# Reading a nanobody interface on a fern Bet v I/Major latex protein

The surface this nanobody covers is largely nonpolar, formed by helices, loops and strands of a Bet v I/Major latex protein domain-containing protein from Ceratopteris richardii.

Target sequence: MALSMTVAIELKVPAEILWETIKTPEIVPKVMPDYVAACEFIEGDGSAGSLRLMKFGPAAAHFVTFSKERIEMVDDAAQKLAYSVIEGELLNHFKSYRVFLEVAKAEDQNGCVVNWALEYEPVDPNMPPPEISKEGAVGTFKAIEAYLLASSLQG

Starting nanobody: QVQLVESGGGSVQAGGSLRLSCAASGSISSLYAMAWFRQAPGKGREGVAVIDYKKNYADAVKGRFTISQDNAKNTLYLQMNSLKPEDTAMYYCAAIPKEGLYLGFADFSKLNYWGQGTQVTVSS

Modelled complex:
Amino acid sequence: MALSMTVAIELKVPAEILWETIKTPEIVPKVMPDYVAACEFIEGDGSAGSLRLMKFGPAAAHFVTFSKERIEMVDDAAQKLAYSVIEGELLNHFKSYRVFLEVAKAEDQNGCVVNWALEYEPVDPNMPPPEISKEGAVGTFKAIEAYLLASSLQG
Amino acid sequence: QVQLVESGGGSVQAGGSLRLSCAASGSISSLYAMAWFRQAPGKGREGVAVIDYKKNYADAVKGRFTISQDNAKNTLYLQMNSLKPEDTAMYYCAAIPKEGLYLGFADFSKLNYWGQGTQVTVSS
């Protein structure tokens, strides 16, 4: 039976700028090089059906080396994206692991809200909710925000 | 409240052995994996070995290090053989929620328990 968790992440960058940034997976190793050494599409161009390879960096507890993720949906008009992990050490603990993202405009039109959701099925039915997944998502989007704000000041 | 206390660090010459111990002061949920991490000067903390469903090791230590656990004594061990100068680091015992261990974000969680560390120095 699939379980879920969600978090809303408030950022101080415009929604369309964030959306275009996160569609390019190379942003992740740029902003978190200690945790992600590389992230690139190895099949497709980022549309639905594409496969991306994430290689983990030195801070990512050297028990995990890579993750392969299938892009399931990209809706540019709604600024929604979904993907699932189909290969990697994470699947030692999860029978399924699927992420959903929506980038919504904040009431302050200078910002956005990232609505992150995880659907998952644990290998161990007694596993507590995977809070570290949520913490990782928050940390990643905050790093992207910092990068974008710094780039705006320079430009 | 759980406290983790490491011991067994020290100085050895390359090729030598050390055995690290980590004593836990309370019960740790079976939903936590026990692990060893290390941090060399000027580098980030990196995972070394974990006991969860299986034993897992960083590539750099496979075949040389052995993680083990004595539940009766509530103690985690790291047997380190064939030590190299590259193994020089502060070694930390940790209890990490199992679901976080393979997500690559082990250092992010406030749910983790960390020891204070024990220094291992390997000279040429």
């Amino acid at each position: 039976m699939a379980l879920s968790m969600t978090v809303a992440i408030e950022l101080k960058v415009p929604a369309e700028i964030l959306w275009e940034t996160i569609k390019t997976p190379e942003i992740v190793p740029k902003v978190m090089p200690d945790y992600v050494a590389a992230c690139e599409f190895i099949e497709g161009d980022g549309s639905a059906g594409s496969l991306r390879l994430m290689k983990f960096g030195p801070a990512a507890a050297h028990f995990v080396t890579f993750s392969k993720e299938r892009i399931e949906m990209v809706d540019d008009a709604a600024q929604k994206l979904a993907y699932s992990v189909i290969e990697g050490e994470l699947l030692n603990h999860f029978k399924s692991y699927r992420v959903f993202l929506e980038v919504a405009k904040a009431e302050d039109q200078n910002g956005c809200v990232v609505n992150w959701a995880l659907e998952y099925e644990p290998v161990d039915p007694n596993m507590p909710p995977p809070e570290i997944s949520k913490e990782g998502a928050v940390g990643t989007f905050k790093a992207i925000e910092a990068y974008l704000l710094a780039s705006s000041l320079q430009g | 409240q759980v406290q983790l206390v490491e011991s067994g660090g020290g100085s050895v010459q390359a090729g030598g052995s050390l055995r690290l111990s980590c004593a836990a002061s309370g019960s740790i949920s079976s939903l936590y994996a026990m692990a060893w991490f290390r941090q060399a000067p000027g580098k980030g903390r990196e995972g070394v070995a974990v006991i969860d469903y299986k034993k897992n090791y960083a590539d750099a230590v496979k075949g040389r290090f052995t993680i083990s656990q004595d539940n009766a004594k509530n103690t985690l061990y790291l047997q380190m053989n064939s030590l190299k100068p590259e193994d020089t680091a502060m070694y930390y015992c940790a209890a990490i929620p199992k679901e976080g261990l393979y997500l690559g974000f082990a250092d992010f969680s406030k749910l983790n328990y960390w020891g204070q560390g024990t220094q291992v120095t390997v000279s040429s």

Nothing here is tested at the bench: structures and binding changes alike come from computation. Numbering runs sequentially along each chain, without an antibody scheme, and mutations always name binder residues. Each step is compared with the reference, the best design so far, and its mutations are carried forward only if it becomes the new reference.

## Step 1: L101F+G104S+F108L

Is the L101F+G104S+F108L variant predicted to bind more strongly?

Prediction: No, it appears to bind more weakly.

In the binder's CDR3, L101 rests on target F63, G104 grazes target F56 and its neighbours, and F108 lies against target M32, Y35 and G136. The variant cannot be placed reliably, so its contacts are unknown. A hydroxyl may suit the nonpolar surroundings of position 104 poorly.

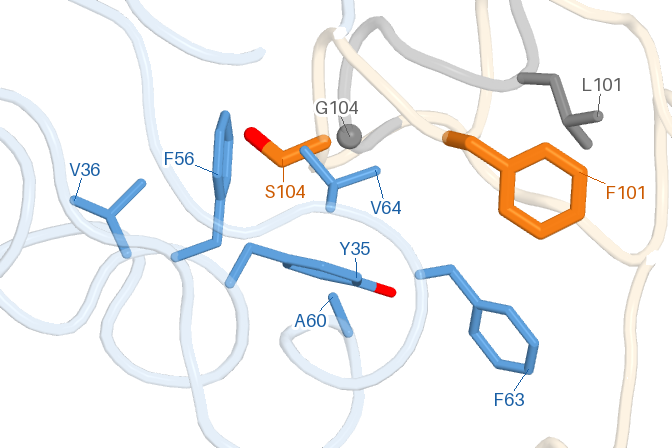
G104S and L101F near target F56, A60 and F63, with old side chains gray, new ones orange and target residues blue. Here and below, any dashes link polar atoms that lie close in one sampled model; the text counts only contacts that most of the models share.

## Step 2: E99V+S109I

Up, down or flat: predicted binding after E99V+S109I?

Prediction: Down.

In CDR3, binder E99 leans on target P130 and I132, while binder S109 touches I132 and hydrogen-bonds to target E135. Isoleucine's side chain cannot make that bond, a plausible cost, though no dependable pose emerges to confirm it.

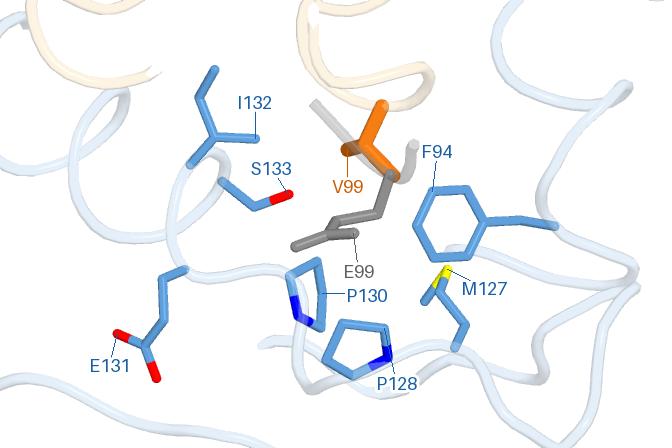
E99V beside target P128, P130 and I132.

## Step 3: G104N+L111G

How does predicted affinity change with G104N+L111G?

Prediction: It falls.

Binder G104 only brushes the target around F56, as binder L111 does at target E131. Asparagine may bring unpaired polar groups to a greasy spot, and glycine may loosen CDR3. With the variant's position uncertain, both ideas are conjecture.

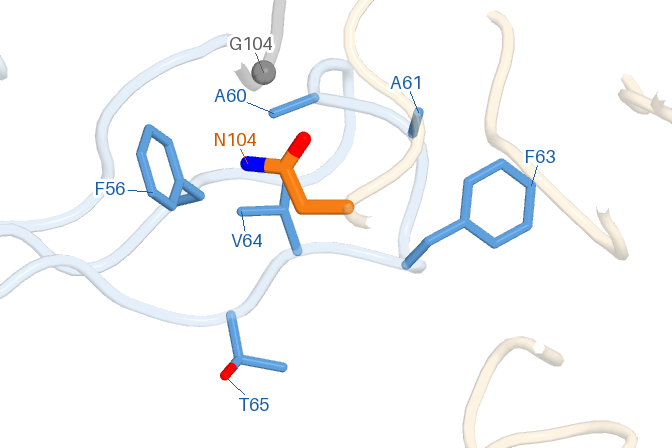
G104N near target F56, A60 and V64, with the variant laid onto the reference pose.

## Step 4: D52T+F105Y+F108Y

Is D52T+F105Y+F108Y expected to weaken or strengthen binding?

Prediction: Weaken.

Binder D52, in CDR2, skims target H93. Both binder phenylalanines touch target G136, and F108 also meets target M32 and Y35. Tyrosine keeps each ring but adds a hydroxyl that needs room and a partner. The model settles on no arrangement that shows whether it finds them.

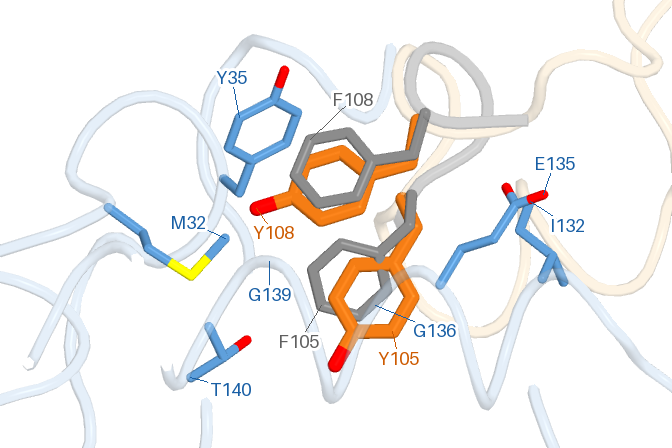
F105Y and F108Y near target M32, Y35 and G136.

## Step 5: D52N+G104I

A basic question: what does D52N+G104I do to computed affinity?

Prediction: It reduces it.

Binder position 52 loses its charge near target H93, and position 104 gains a branched side chain near target F56. Isoleucine matches the nonpolar chemistry but may be too bulky. No trustworthy pose is available to check.

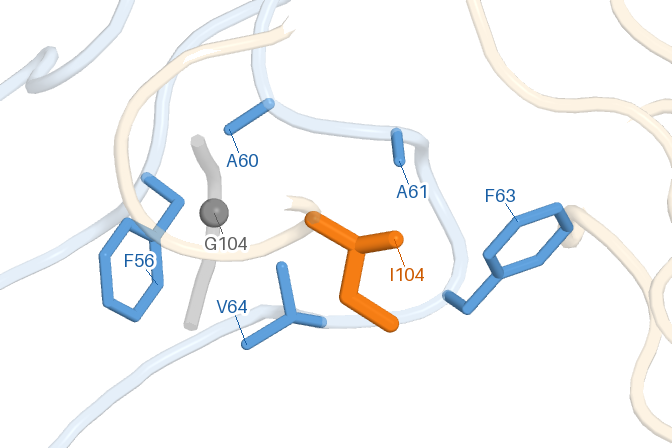
G104I near target F56, A60 and V64, with the variant laid onto the reference pose.

## Step 6: G104A+F108L

Going by predicted binding, should G104A+F108L be avoided?

Prediction: No, it boosts binding, and this variant becomes the reference.

Where glycine hardly reached, binder A104 now sits against target F56 and forms a backbone-to-backbone hydrogen bond with target A61. Binder position 108 leaves target M32, Y35 and G136 for H62. Binder K98, E99 and Y102 gain target H93, P128 and N92 respectively, while binder L103 loses target S133.

A methyl group may fill a small gap and steady the loop. F108L also appears in step 1, which makes alanine the tempting explanation, but neither mutation is tested alone.

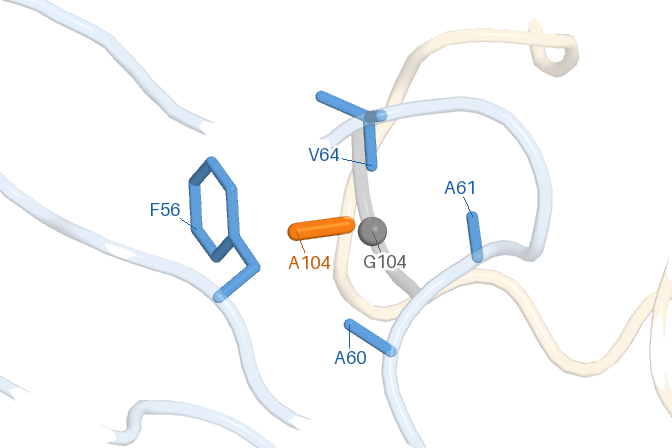
G104A beside target F56, A60, A61 and V64.

## Step 7: Y53F+E99R+L108D

Does the model expect Y53F+E99R+L108D to bind more tightly?

Prediction: No, far more weakly.

Binder Y53, in CDR2, touches target N92 and hydrogen-bonds to its backbone. Binder E99 lies along target M127, P128 and P130, and binder L108 meets target H62. Losing a hydroxyl, reversing a charge and charging a nonpolar contact could each hurt, and the complex is too uncertain to tell which does.

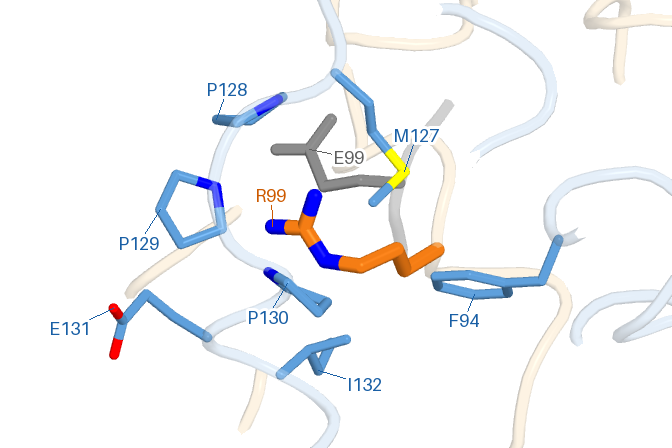
E99R near target M127, P128 and P130.

## Step 8: V50I+L101I

After V50I+L101I, is computed binding up, down or flat?

Prediction: Sharply down.

Binder V50 in CDR2 and L101 in CDR3 both press on target F63. The replacements stay hydrophobic, yet no convincing pose remains. An extra carbon and a moved branch may be enough to spoil a close fit around that ring.

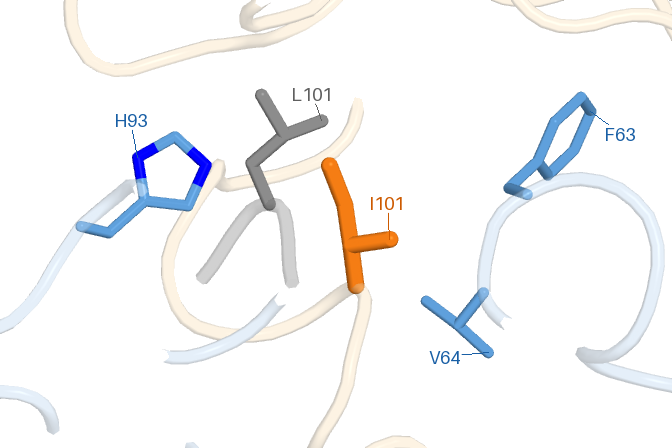
L101I near target F63, V64 and H93.

## Step 9: K98L+A104Y+L108S

What change in predicted affinity follows K98L+A104Y+L108S?

Prediction: It falls steeply.

The binder shifts. Its L98 keeps target H93, but Y104 trades target F56 and the A61 bond for I132, and S108 has no lasting contact. Binder A35 loses target F63, and framework F37 loses both H62 and F63.

New hydrogen bonds from binder S30 and D59 to target D124 and H62, plus binder L31 touching target M127, apparently do not compensate. Tyrosine may be too large for alanine's niche.

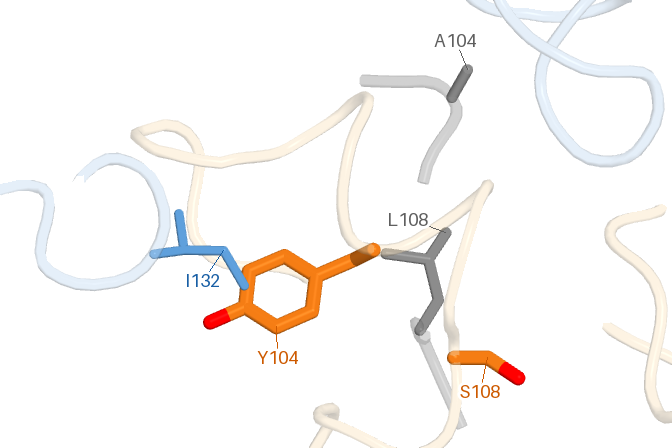
A104Y and L108S near target I132, with the old binder laid onto the new pose.

## Step 10: Y53G+K98L+Y102K

Should we expect Y53G+K98L+Y102K to strengthen or weaken binding?

Prediction: It weakens it greatly.

Binder Y53 holds target N92, binder K98 touches target H93, and binder Y102 spans target F63, E89, N92 and H93. The variant has no clear placement. Removing both rings probably strips away broad contact that a flexible lysine cannot replace.

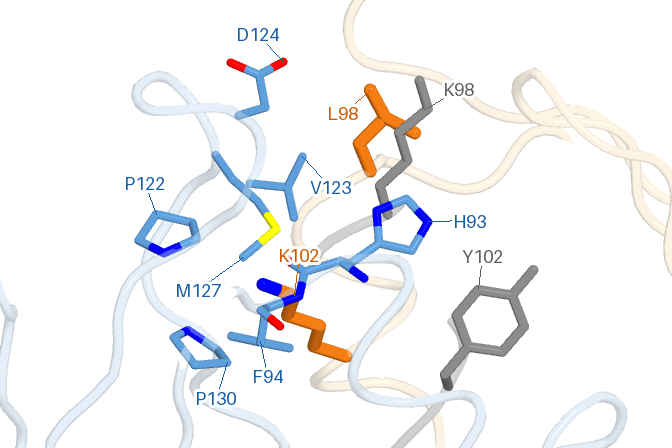
Y102K and K98L near target H93, F94 and M127, with the variant laid onto the reference pose.

## Step 11: E99D+A104G+F105G

Put simply, what does E99D+A104G+F105G do to modelled affinity?

Prediction: It lowers it a great deal.

Binder position 99 is shortened beside target P128 and P130, and position 104 loses the methyl that meets target F56. Binder F105 gives up a ring that covers target M32, Y35, V36 and G136. The pose becomes doubtful, perhaps because adjacent glycines leave CDR3 floppy and the patch bare.

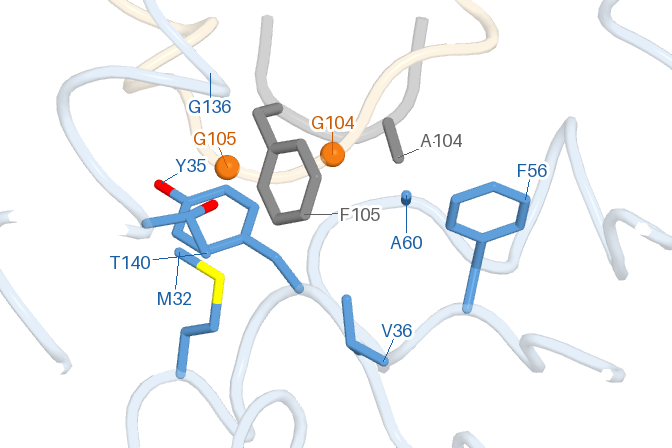
F105G and A104G near target M32, Y35, V36 and F56.

## Step 12: A35G+Y102G+F105I

Do the predictions argue for avoiding A35G+Y102G+F105I?

Prediction: Yes, binding drops heavily.

Binder A35, in CDR1, and Y102 both contact target F63, and glycine removes their side chains. At binder position 105, isoleucine may not cover target M32, Y35 and V36 as a flat ring does. The modelling leaves the new contacts unresolved.

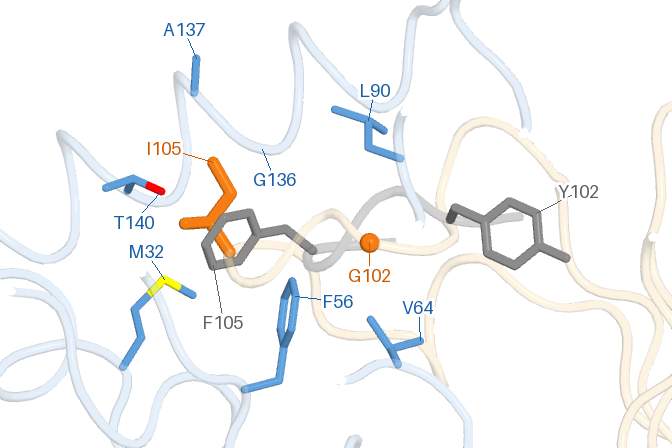
F105I and Y102G near target M32, V64, L90 and G136.

## Step 13: D52T+Y53S+Y102A

Is stronger binding predicted for D52T+Y53S+Y102A?

Prediction: No, it appears much weaker.

In the reference, binder D52 hydrogen-bonds to target H93, binder Y53 bonds to the backbone of target N92, and binder Y102 touches both. The replacements probably lack the reach to hold this polar edge, and no credible docking results.

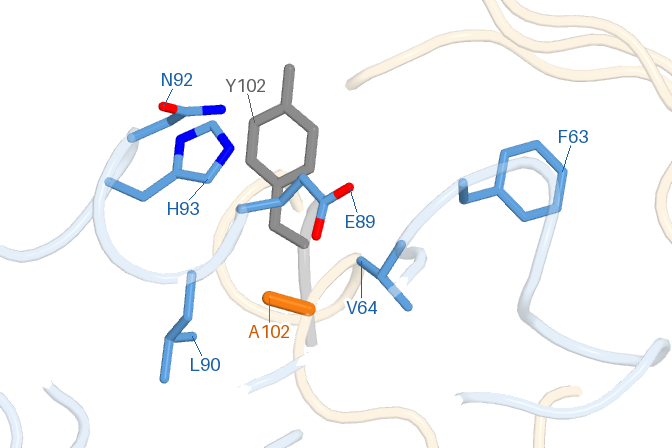
Y102A near target F63, E89, N92 and H93.

## Step 14: E99S+G100S+L108F

Up, down or flat: expected binding after E99S+G100S+L108F?

Prediction: Up, and this variant becomes the reference.

Binder S99 keeps target M127 and exchanges glutamate's packing against P128 and P130 for a hydrogen bond to the P128 backbone. Binder S100 rests on target I132, which glycine only grazed. The restored binder F108 keeps target H62 and also reaches I132. Binder L31, D52 and Y102 add packing against target M127, H93 and V64 respectively.

Small polar side chains may nestle closer to the proline-rich loop while the ring bridges two patches, but the three mutations share the credit.

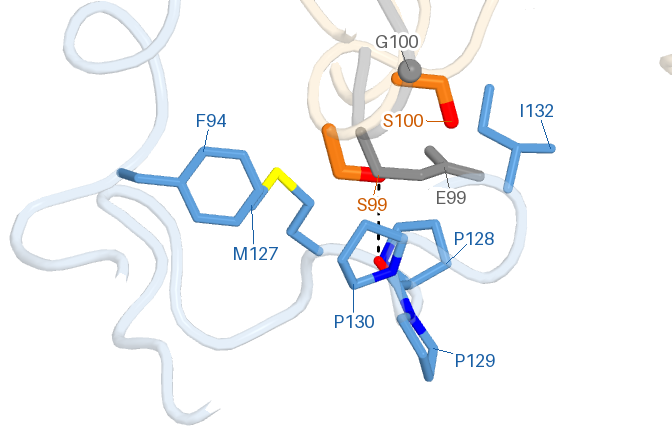
E99S and G100S beside target M127, P128, P130 and I132.

## Step 15: S100F+F105Y

How does computed affinity respond to S100F+F105Y?

Prediction: It falls.

Binder F100 keeps target I132 and adds P130. Binder Y105 keeps target M32 and Y35 but exchanges V36 for G136. These contacts do not clearly explain the decline. F105Y also appears in step 4, hinting that its hydroxyl is unwelcome, though it is never isolated.

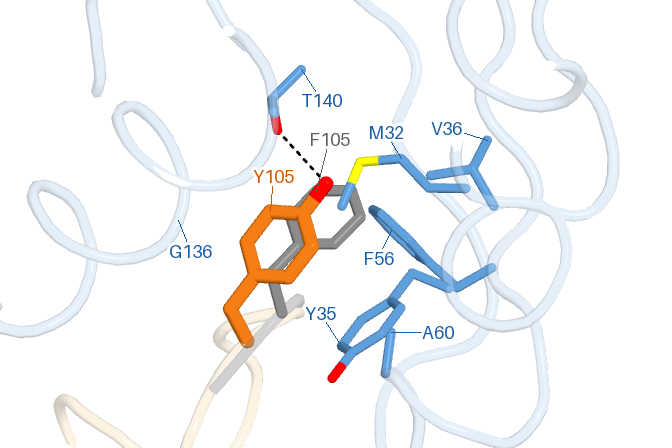
F105Y near target M32, Y35, V36 and G136.

## Step 16: L31N+A35L+S100K

In the model, does L31N+A35L+S100K weaken or strengthen binding?

Prediction: It weakens it severely.

In CDR1, binder L31 lies against target D124, N126 and M127, and binder A35 against target F63. Asparagine sacrifices nonpolar contact, leucine may crowd F63, and lysine at binder position 100 puts a charge near target I132. These remain guesses, since the variant is not reliably positioned.

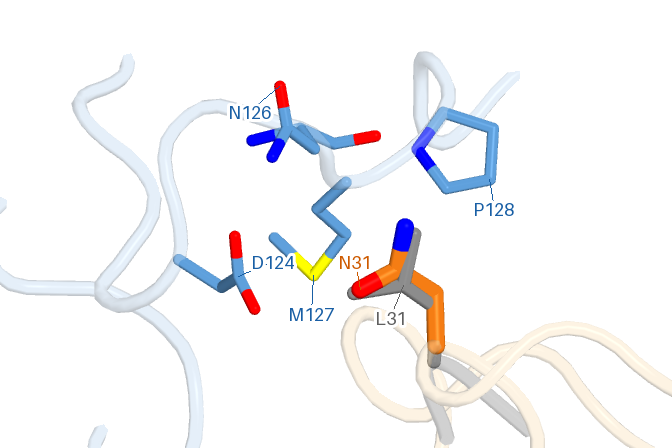
L31N near target D124, N126 and M127, with the variant laid onto the reference pose.

## Step 17: D52E+S100N+Y102K

In plain terms, what does D52E+S100N+Y102K do to predicted affinity?

Prediction: It reduces it greatly.

Lengthening binder D52 may misalign its bond to target H93, and asparagine may fit less well than binder S100 against target I132. Binder Y102 again loses its ring, which here spans target F63, V64, E89, N92 and H93. No well-supported pose separates these effects.

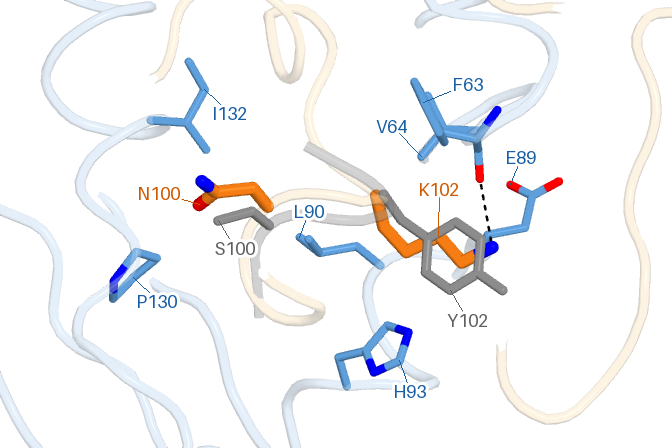
Y102K and S100N near target F63, V64, H93 and I132.

## What the target wants from a binder

The best design comes from step 14 and differs from the start by E99S+G100S+G104A, with position 108 back at phenylalanine. It is predicted to bind far better than the start, although its modelled interface is only moderately certain.

Final nanobody: QVQLVESGGGSVQAGGSLRLSCAASGSISSLYAMAWFRQAPGKGREGVAVIDYKKNYADAVKGRFTISQDNAKNTLYLQMNSLKPEDTAMYYCAAIPKSSLYLAFADFSKLNYWGQGTQVTVSS

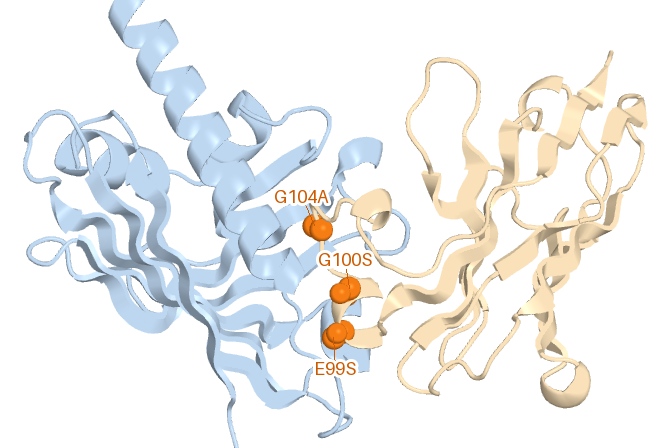
The final complex, with the target pale blue, the binder pale orange and side chains that differ from the start as orange spheres.

The predictions favor a close nonpolar fit around target F63, supplied by binder A35, F37, V50, L101 and Y102. Binder L103 covers target L90, Y97 and I132, and binder F105 covers target M32, Y35 and V36. Position 108 appears to suit a hydrophobe, either leucine or phenylalanine, against target H62.

Elsewhere they favor small residues: alanine at binder position 104 against target F56, and serines at 99 and 100 beside target P128 and I132. Polar pairings complete the interface, with binder D52 bonded to target H93, binder Y53 to target N92, and binder K110 forming a salt bridge with target E135.

The predictions discourage bulk at binder positions 100 and 104, loss of the rings at 53, 102 and 105, and reshaping the side chains around target F63. Because every step combines mutations, each of these single-position lessons is an inference.